The target is a RiboL-PSP-HEPN domain-containing protein from Bacteroidota.

Target sequence: MASNNFAHDSFINNIASVDSLLSIHKILIQTFPLLKNQADELLRAVIVLSVSALDNYLHDFYRTEIVEGFLGTGNFNVKFDKIKISVQLIKDLENAFSDDQKRKFLHDEVRKMQKTESFQSQRSIENIFEVINIKNIWSKLEGIMHVDAKKIKDELSLIIDRRNKISHESDWDYFNQRKNLIDAEEVNAVVRFVETFANAVNVITP

Starting nanobody, numbered sequentially along the chain: QVQLVESGGGLVQPGRSLRLSCAASGYIFSFYTMAWYRQAPGKQRELVASITSSGSTDYADSVKGRFTISRDNGKNTVYLQMNSLKPEDTAVYYCNVGGTSYWGQGTQVTVSS

Backbone model:
Amino acid sequence: MASNNFAHDSFINNIASVDSLLSIHKILIQTFPLLKNQADELLRAVIVLSVSALDNYLHDFYRTEIVEGFLGTGNFNVKFDKIKISVQLIKDLENAFSDDQKRKFLHDEVRKMQKTESFQSQRSIENIFEVINIKNIWSKLEGIMHVDAKKIKDELSLIIDRRNKISHESDWDYFNQRKNLIDAEEVNAVVRFVETFANAVNVITP
Amino acid sequence: QVQLVESGGGLVQPGRSLRLSCAASGYIFSFYTMAWYRQAPGKQRELVASITSSGSTDYADSVKGRFTISRDNGKNTVYLQMNSLKPEDTAVYYCNVGGTSYWGQGTQVTVSS
């Protein structure tokens, strides 16, 4: 059984939390229609948290695959062979008394390596799969999602661009001197696309 | 590639009409708010109209009652019907995926005698 079921199960829990915020938004609009502008901030939060759920999934997935690669369960490539590890990890592995303890030490080392990484660009996502010797990830995703590979890539870029506007610019439209418009139907479509993408990655990597 | 291509601009006399089109490709058009902005020479770019994925519309005060935004999700196209054009409407008109950095190249509209 692939250990990536943990990563995907965690992602599903995170999406359930995101969907709860959409439900709360609906209740707020219905009960307190005068608070619509304030309630719409929940929609902005949903976009941010959906991207975070995907990023966490890809980090968890990558870390699991790297750990199993170190334990000799995969046939990886030159990029995997160039991963640098600490001398302390080598000492810890020599003293480990079980595979579970070895997994913990390896997990912690990869987590340290990931502190400054974001898996939110087309290239950074490609790098994940190249390291674990999964080629042609976009065409595999096209086959599962039934969406052109080019559209999948560009859709992710649009979602990330909107998240960046929300996170870094307070969703401010400097041309219009107010926040960019947002509606619940658009935000739900973002959540569903992110969910579909992560589910498709999970199918590729059983 | 996300691509937005505006068309339908030109030179017209005051009081006449133009219809702008923005053909969108490279993303799931029906999911997104689409907007028209304009920029006159020496002025800041301003929002003209927007239309959400659910079809709700918003307009700048200066164009209300004269301009109509619409979309055809089957053709991945957003339109701006501009009636009763004034010299003040002279600008480059840009299509935008609302709330994002994705813009068209623009189409010139000139209203003059």

All structures and outcomes here are computed predictions, and none has been tested experimentally.

## Mutant 1: Y27Q and T100N

When you put Y27Q and T100N into the binder, predicted affinity holds about level. In CDR1, Tyr27 rests against the target's Leu158, whereas Gln27 lies against Lys151. In CDR3, Asn100 keeps threonine's contact with Leu158 and adds hydrogen bonds to that residue's backbone and to Asp161. The binder's Ile28, however, loses its backbone hydrogen bond to Glu155. Gains and losses may cancel, and the starting design remains the running best.

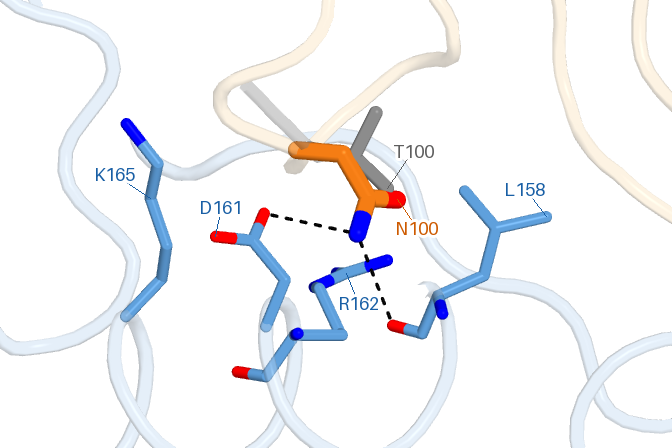
T100N beside the target's Leu158, Asp161, Arg162 and Lys165, with the old side chain gray, the new one orange and target residues blue. Here and below, any dashes link polar atoms that lie close in one sampled model; the text counts only contacts that most of the models share.

## Mutant 2: I28K and F31R

With I28K and F31R in CDR1, affinity will probably stay put. Ile28 packs against the target's Glu155 and hydrogen-bonds to it through the backbone, while Lys28 only grazes it despite their opposite charges. Arg31 takes over phenylalanine's contact with Ala189. Neither new charge finds a salt bridge, and neither mutation is kept.

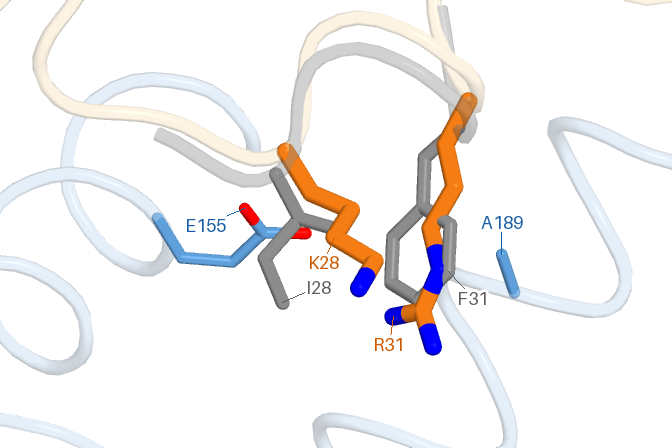
I28K and F31R with the target's Glu155 and Ala189.

## Mutant 3: S50D and T100S

The predicted effect of S50D and T100S is a large drop in target engagement. Ser50 in CDR2 only brushes the target's Leu181, and Thr100 packs against Leu158. The mutant cannot be placed reliably on the target, so there are no new contacts to read. A negative charge near a leucine could be costly, as could losing threonine's methyl group. Both mutations are dropped.

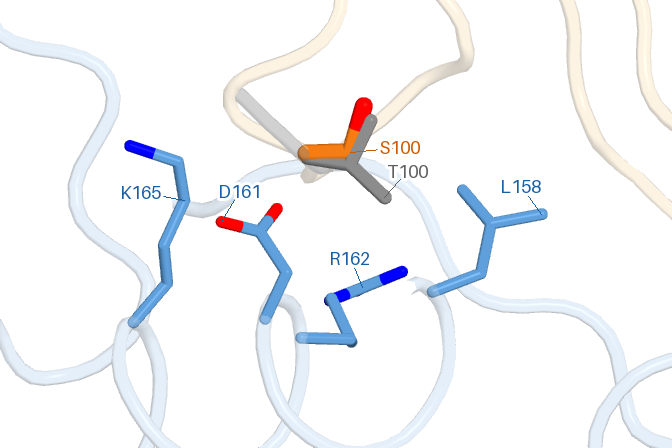
T100S with the target's Leu158, Asp161, Arg162 and Lys165.

## Mutant 4: Y32D and T100S

Y32D with T100S is thought to leave the binder far less able to bind. Tyr32 in CDR1 hydrogen-bonds to the target's Glu155 and lays its ring against Glu155 and Leu158. The mutant has no dependable binding position. Aspartate plausibly gives up that packing while setting one acid beside another, but T100S also appears in mutant 3 and could contribute to both losses. The starting design stands.

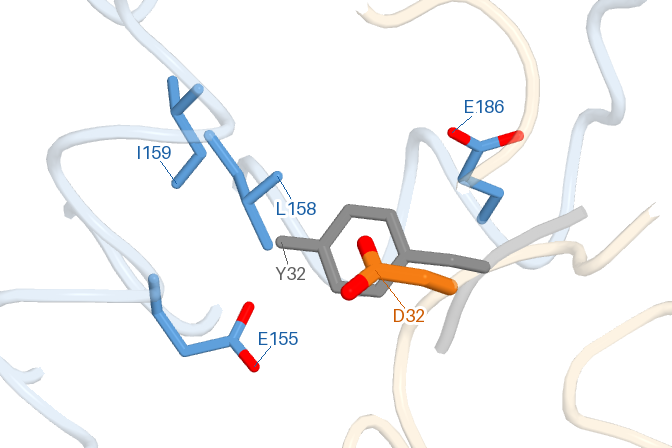
Y32D with the target's Glu155, Leu158, Ile159 and Glu186.

## Mutant 5: S101R

When you put S101R into CDR3, predicted affinity falls steeply. Ser101 hydrogen-bonds to the target's Asp161 and Lys165, and its backbone also bonds to Asp161. Arginine might seem a natural partner for an aspartate, yet no convincing complex emerges. Because this mutation is made alone, it suggests that a compact hydroxyl side chain serves better here than a long, charged one. Serine stays.

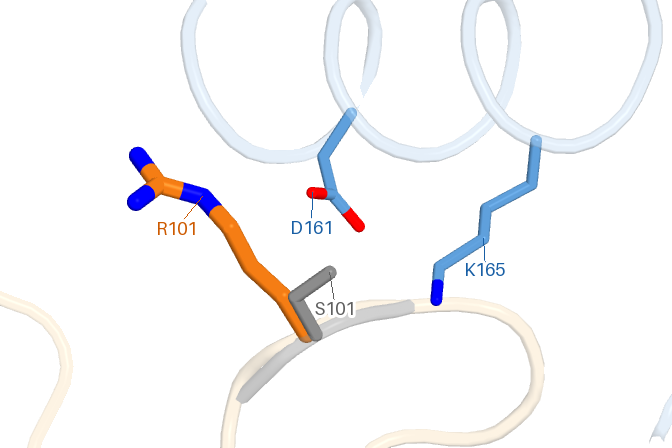
S101R laid onto the earlier design's pose, with the target's Asp161 and Lys165.

## Mutant 6: S101I and Y102D

With S101I and Y102D, affinity will probably decrease sharply. Isoleucine cannot make serine's side-chain hydrogen bonds. Next door in CDR3, aspartate replaces a ring that lies against the target's Leu158 and Asp161, and it may repel the latter. The mutant's placement is too uncertain to separate these explanations, and it is set aside.

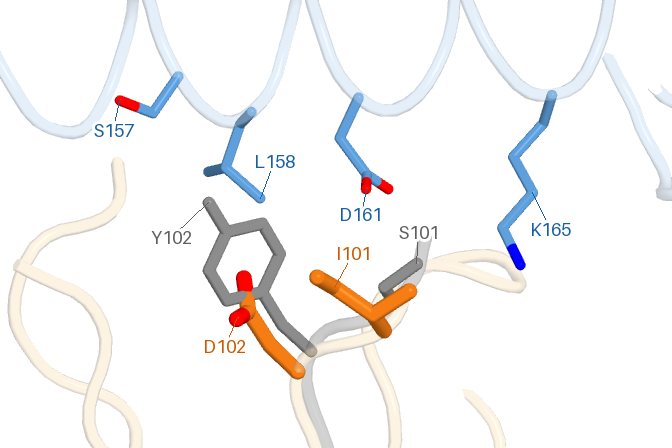
S101I and Y102D laid onto the earlier design's pose, with the target's Ser157, Leu158, Asp161 and Lys165.

## Mutant 7: Y32F

The modelled effect of Y32F is improved target engagement. Removing the hydroxyl costs the hydrogen bond to the target's Glu155, but the ring still packs against Glu155 and Leu158. Aromatic packing therefore seems to matter more than that bond, although the contacts alone do not explain the gain. This mutant becomes the running best.

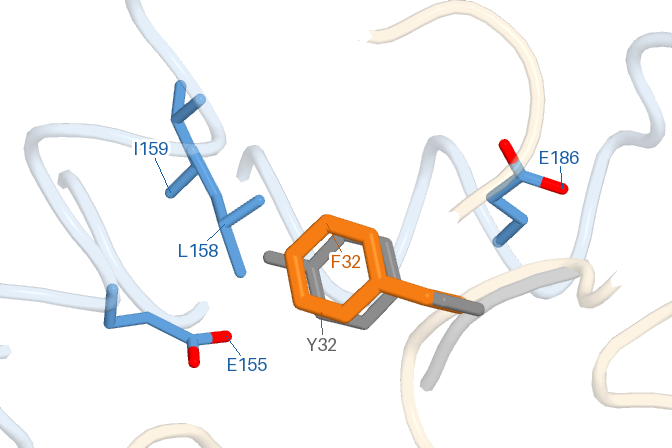
Y32F with the target's Glu155, Leu158, Ile159 and Glu186.

## Mutant 8: S53R and Y102R

S53R with Y102R is thought to leave the binder better able to bind. Ser53 in CDR2 hardly reaches the target's Asp183, Glu185 and Glu186, whereas Arg53 lies against both glutamates. Arg102 keeps tyrosine's contact with Leu158 but loses the one with Asp161. The binder's Thr100 now touches Asp161, and Thr33 gains a backbone hydrogen bond to Glu186. Positive charge plausibly suits this acidic surface, though neither arginine forms a salt bridge here and neither can be credited alone. Both join Phe32 in the running best.

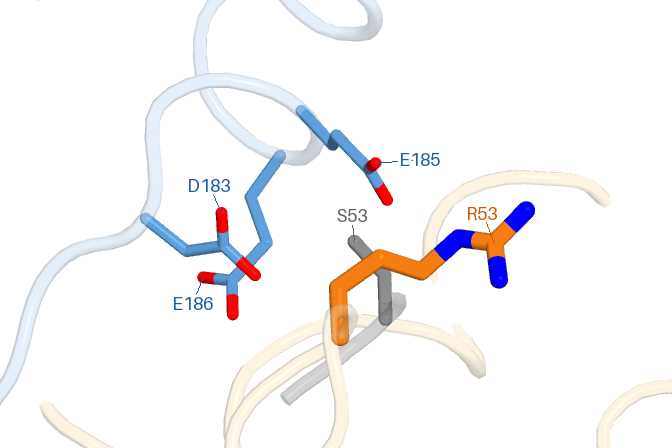
S53R with the target's Asp183, Glu185 and Glu186.

## Mutant 9: F32R

When you put F32R into the binder, predicted affinity falls a long way. Arg32 keeps phenylalanine's contact with the target's Leu158 and adds salt bridges to Glu155 and Glu186. Elsewhere, though, the binder's Arg53 leaves Glu186, Ser54 loses a hydrogen bond to Asp183, and Val97 parts from Leu158. The salt bridges apparently cannot make up for losing the ring and unsettling these contacts. Phe32 stays.

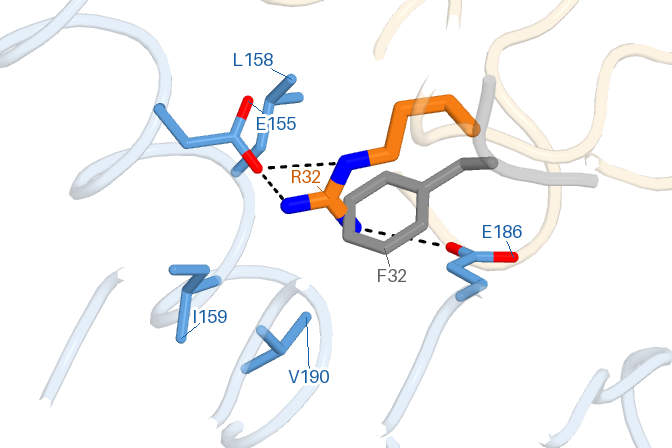
F32R with the target's Glu155, Leu158, Ile159, Glu186 and Val190.

## Mutant 10: F29W

With F29W in CDR1, affinity will probably remain much the same. Phe29 has no consistent contact with the target, and Trp29 adds only a backbone hydrogen bond to Glu155. The larger ring finds no target surface to cover, which may explain why little changes. The mutation is not kept.

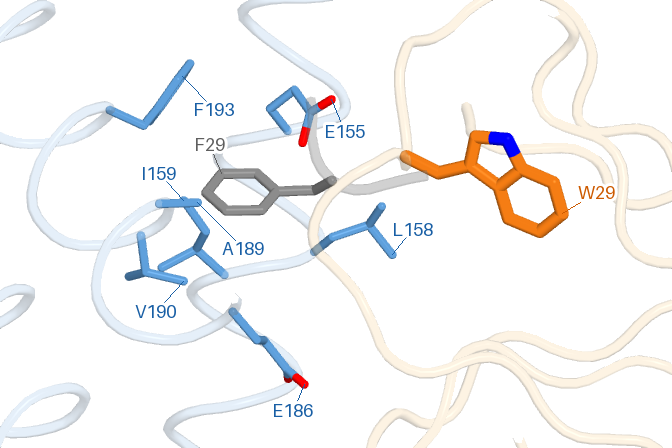
F29W with the target's Glu155, Leu158, Ile159, Glu186, Ala189, Val190 and Phe193.

## Mutant 11: T52Y

T52Y is predicted to reduce target engagement. In CDR2, threonine and tyrosine both rest against the target's Leu181 and Asp183, so the extra bulk reaches no new partner. Meanwhile the binder's Ser54 loses its hydrogen bond to Asp183, perhaps because the ring nudges the loop aside. Thr52 stays.

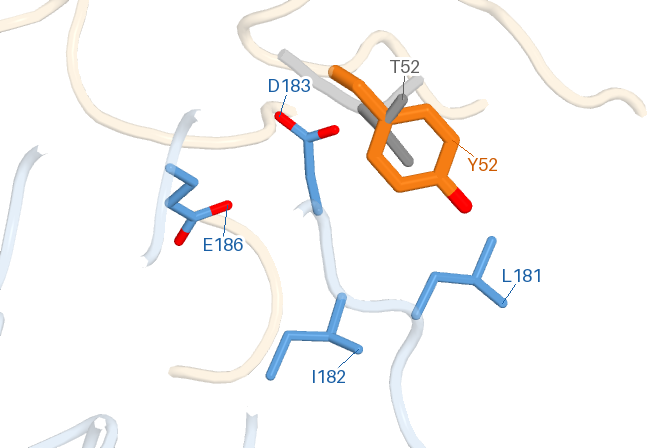
T52Y with the target's Leu181, Ile182, Asp183 and Glu186.

## Mutant 12: F32W and S101T

F32W with S101T is thought to leave the binder better able to bind. In the running best, Phe32 packs only against the target's Leu158. Trp32 also reaches Glu155, Ile159, Arg162 and Val190, and it hydrogen-bonds to Glu155, as the NH of an indole ring can. Thr101 preserves serine's hydrogen bonds to Asp161 and adds packing against it, while the binder's Val2 loses contact with Asp154. Both mutations seem to fill space without giving up useful chemistry, though their shares of the gain are unknown. This is the new running best.

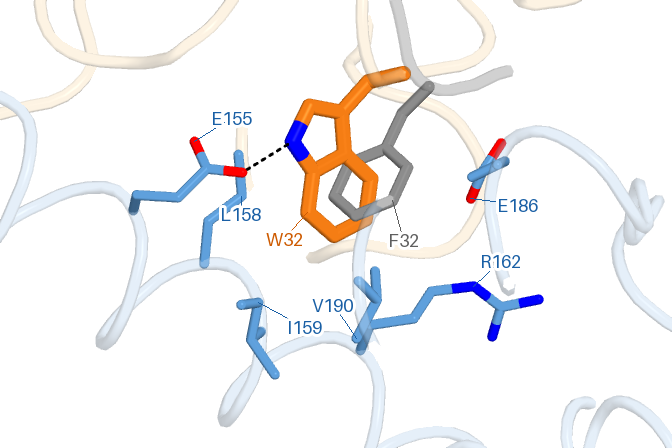
F32W with the target's Glu155, Leu158, Ile159, Arg162, Glu186 and Val190.

## Mutant 13: F31K and R53S

When you put F31K and R53S into the binder, predicted affinity barely moves. Lys31 keeps phenylalanine's contact with the target's Ala189 but loses Phe193. Ser53 gives up arginine's packing against Glu185 and Ala189 and instead hydrogen-bonds to Glu186. The binder's Trp32 also slips away from Val190. New hydrogen bonds may offset the lost packing, so Arg53 looks replaceable, at least alongside Lys31. The running best is unchanged.

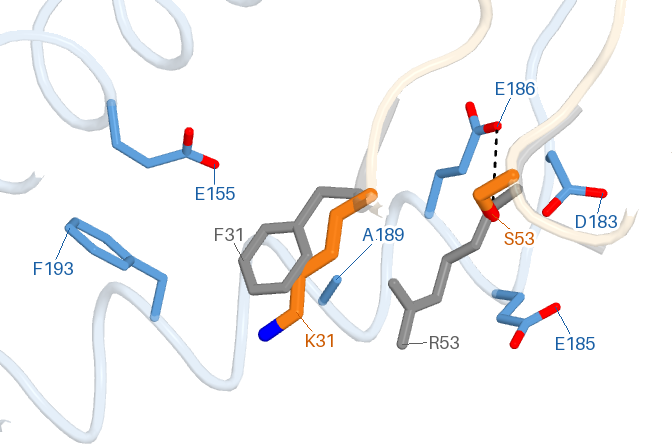
F31K and R53S with the target's Glu155, Asp183, Glu185, Glu186, Ala189 and Phe193.

## Mutant 14: T33I and T101R

With T33I and T101R, affinity will probably decrease greatly. In CDR1, Ile33 trades threonine's hydrogen bonds to the target's Glu186 for packing against Leu181, Ile182 and Glu186. Arg101 keeps the backbone bond to Asp161 and forms salt bridges with Asp161 and Glu169. However, the binder's Asp58 loses its salt bridge to Arg178, and Arg53 leaves Ala189. Either mutation could be responsible, though mutant 5 already casts doubt on arginine at 101. Both threonines stay.

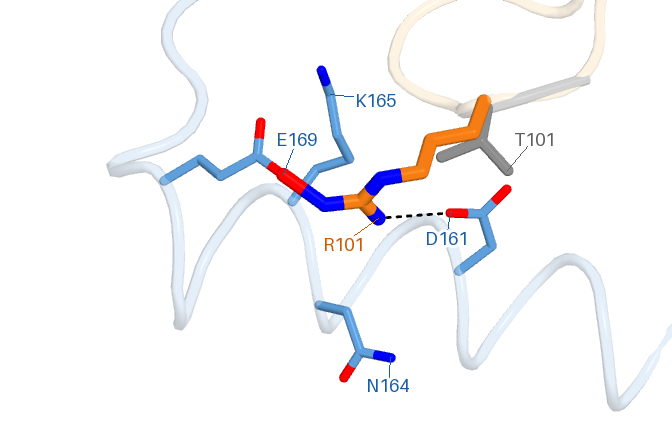
T101R with the target's Asp161, Asn164, Lys165 and Glu169.

## Mutant 15: G26Y

The computed effect of G26Y is weaker target engagement. Gly26 in CDR1 just skims the target's Lys151 and Asp154, and tyrosine makes no lasting contact. The binder's Val2 regains Asp154, but Gln1 and Ile28 lose their backbone hydrogen bonds to Asp154 and Glu155, and Tyr27 leaves Leu158. Glycine may permit a backbone shape that positions these neighbors, and it is retained.

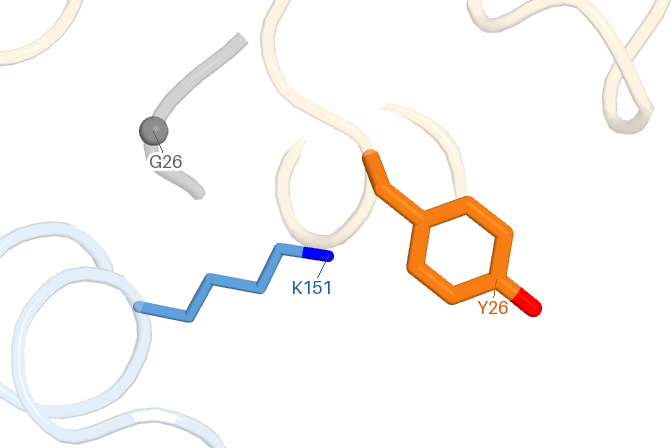
G26Y near the target's Lys151, with the old binder laid onto the new pose.

## Mutant 16: W32V and T33N

W32V with T33N is thought to leave the binder far less able to bind, and no trustworthy complex emerges. Valine is probably too small to span the target residues that Trp32 covers, from Glu155 and Leu158 across to Val190. Asparagine may also fail to reproduce Thr33's hydrogen bonding to Glu186. The two effects cannot be separated, and neither mutation is kept.

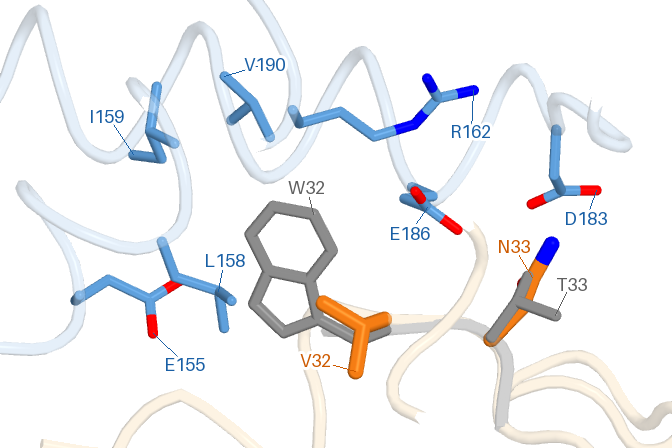
W32V and T33N laid onto the earlier design's pose, with the target's Glu155, Leu158, Ile159, Arg162, Asp183, Glu186 and Val190.

## What the target wants from a binder

The best design overall is mutant 12, which differs from the start by Y32W, S53R, S101T and Y102R. It is predicted to bind far better than the starting nanobody, and its modelled interface is confident.

Final sequence: QVQLVESGGGLVQPGRSLRLSCAASGYIFSFWTMAWYRQAPGKQRELVASITRSGSTDYADSVKGRFTISRDNGKNTVYLQMNSLKPEDTAVYYCNVGGTTRWGQGTQVTVSS

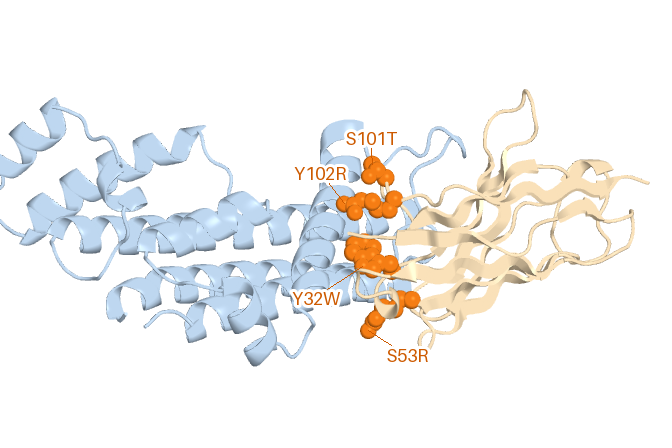
The final complex, with the target pale blue, the binder pale orange and side chains that differ from the start as orange spheres.

The predictions favor a large aromatic side chain at binder position 32, covering the helical patch formed by the target's Glu155, Leu158, Ile159, Arg162 and Val190. Leu158 is a hub, also touched by the binder's Val2, Tyr27, Val97, Thr100 and Arg102. They also favor small hydroxyl side chains at 101, facing Asp161, and probably at 33, facing Glu186.

Positive charge appears welcome at binder positions 53 and 102, and Arg102 forms a salt bridge with Asp161 in the final complex. Positions 28, 29 and 31 look tolerant. Against the target's loops, the binder's Tyr37, Arg45 and Trp103 contact Phe175, Tyr37 bonds to Asp173, Leu47 meets Asn176, and Asp58 pairs with Arg178. None of these binder residues is mutated, so their importance is inferred from contacts alone.

The predictions disfavor arginine at 32 or 101, even when it makes salt bridges, and bulky rings at 26 or 52. New aspartates and serine at 100 also warrant caution, although they appear only in paired mutations. Overall, the predictions favor fuller packing that leaves the surrounding contacts largely in place.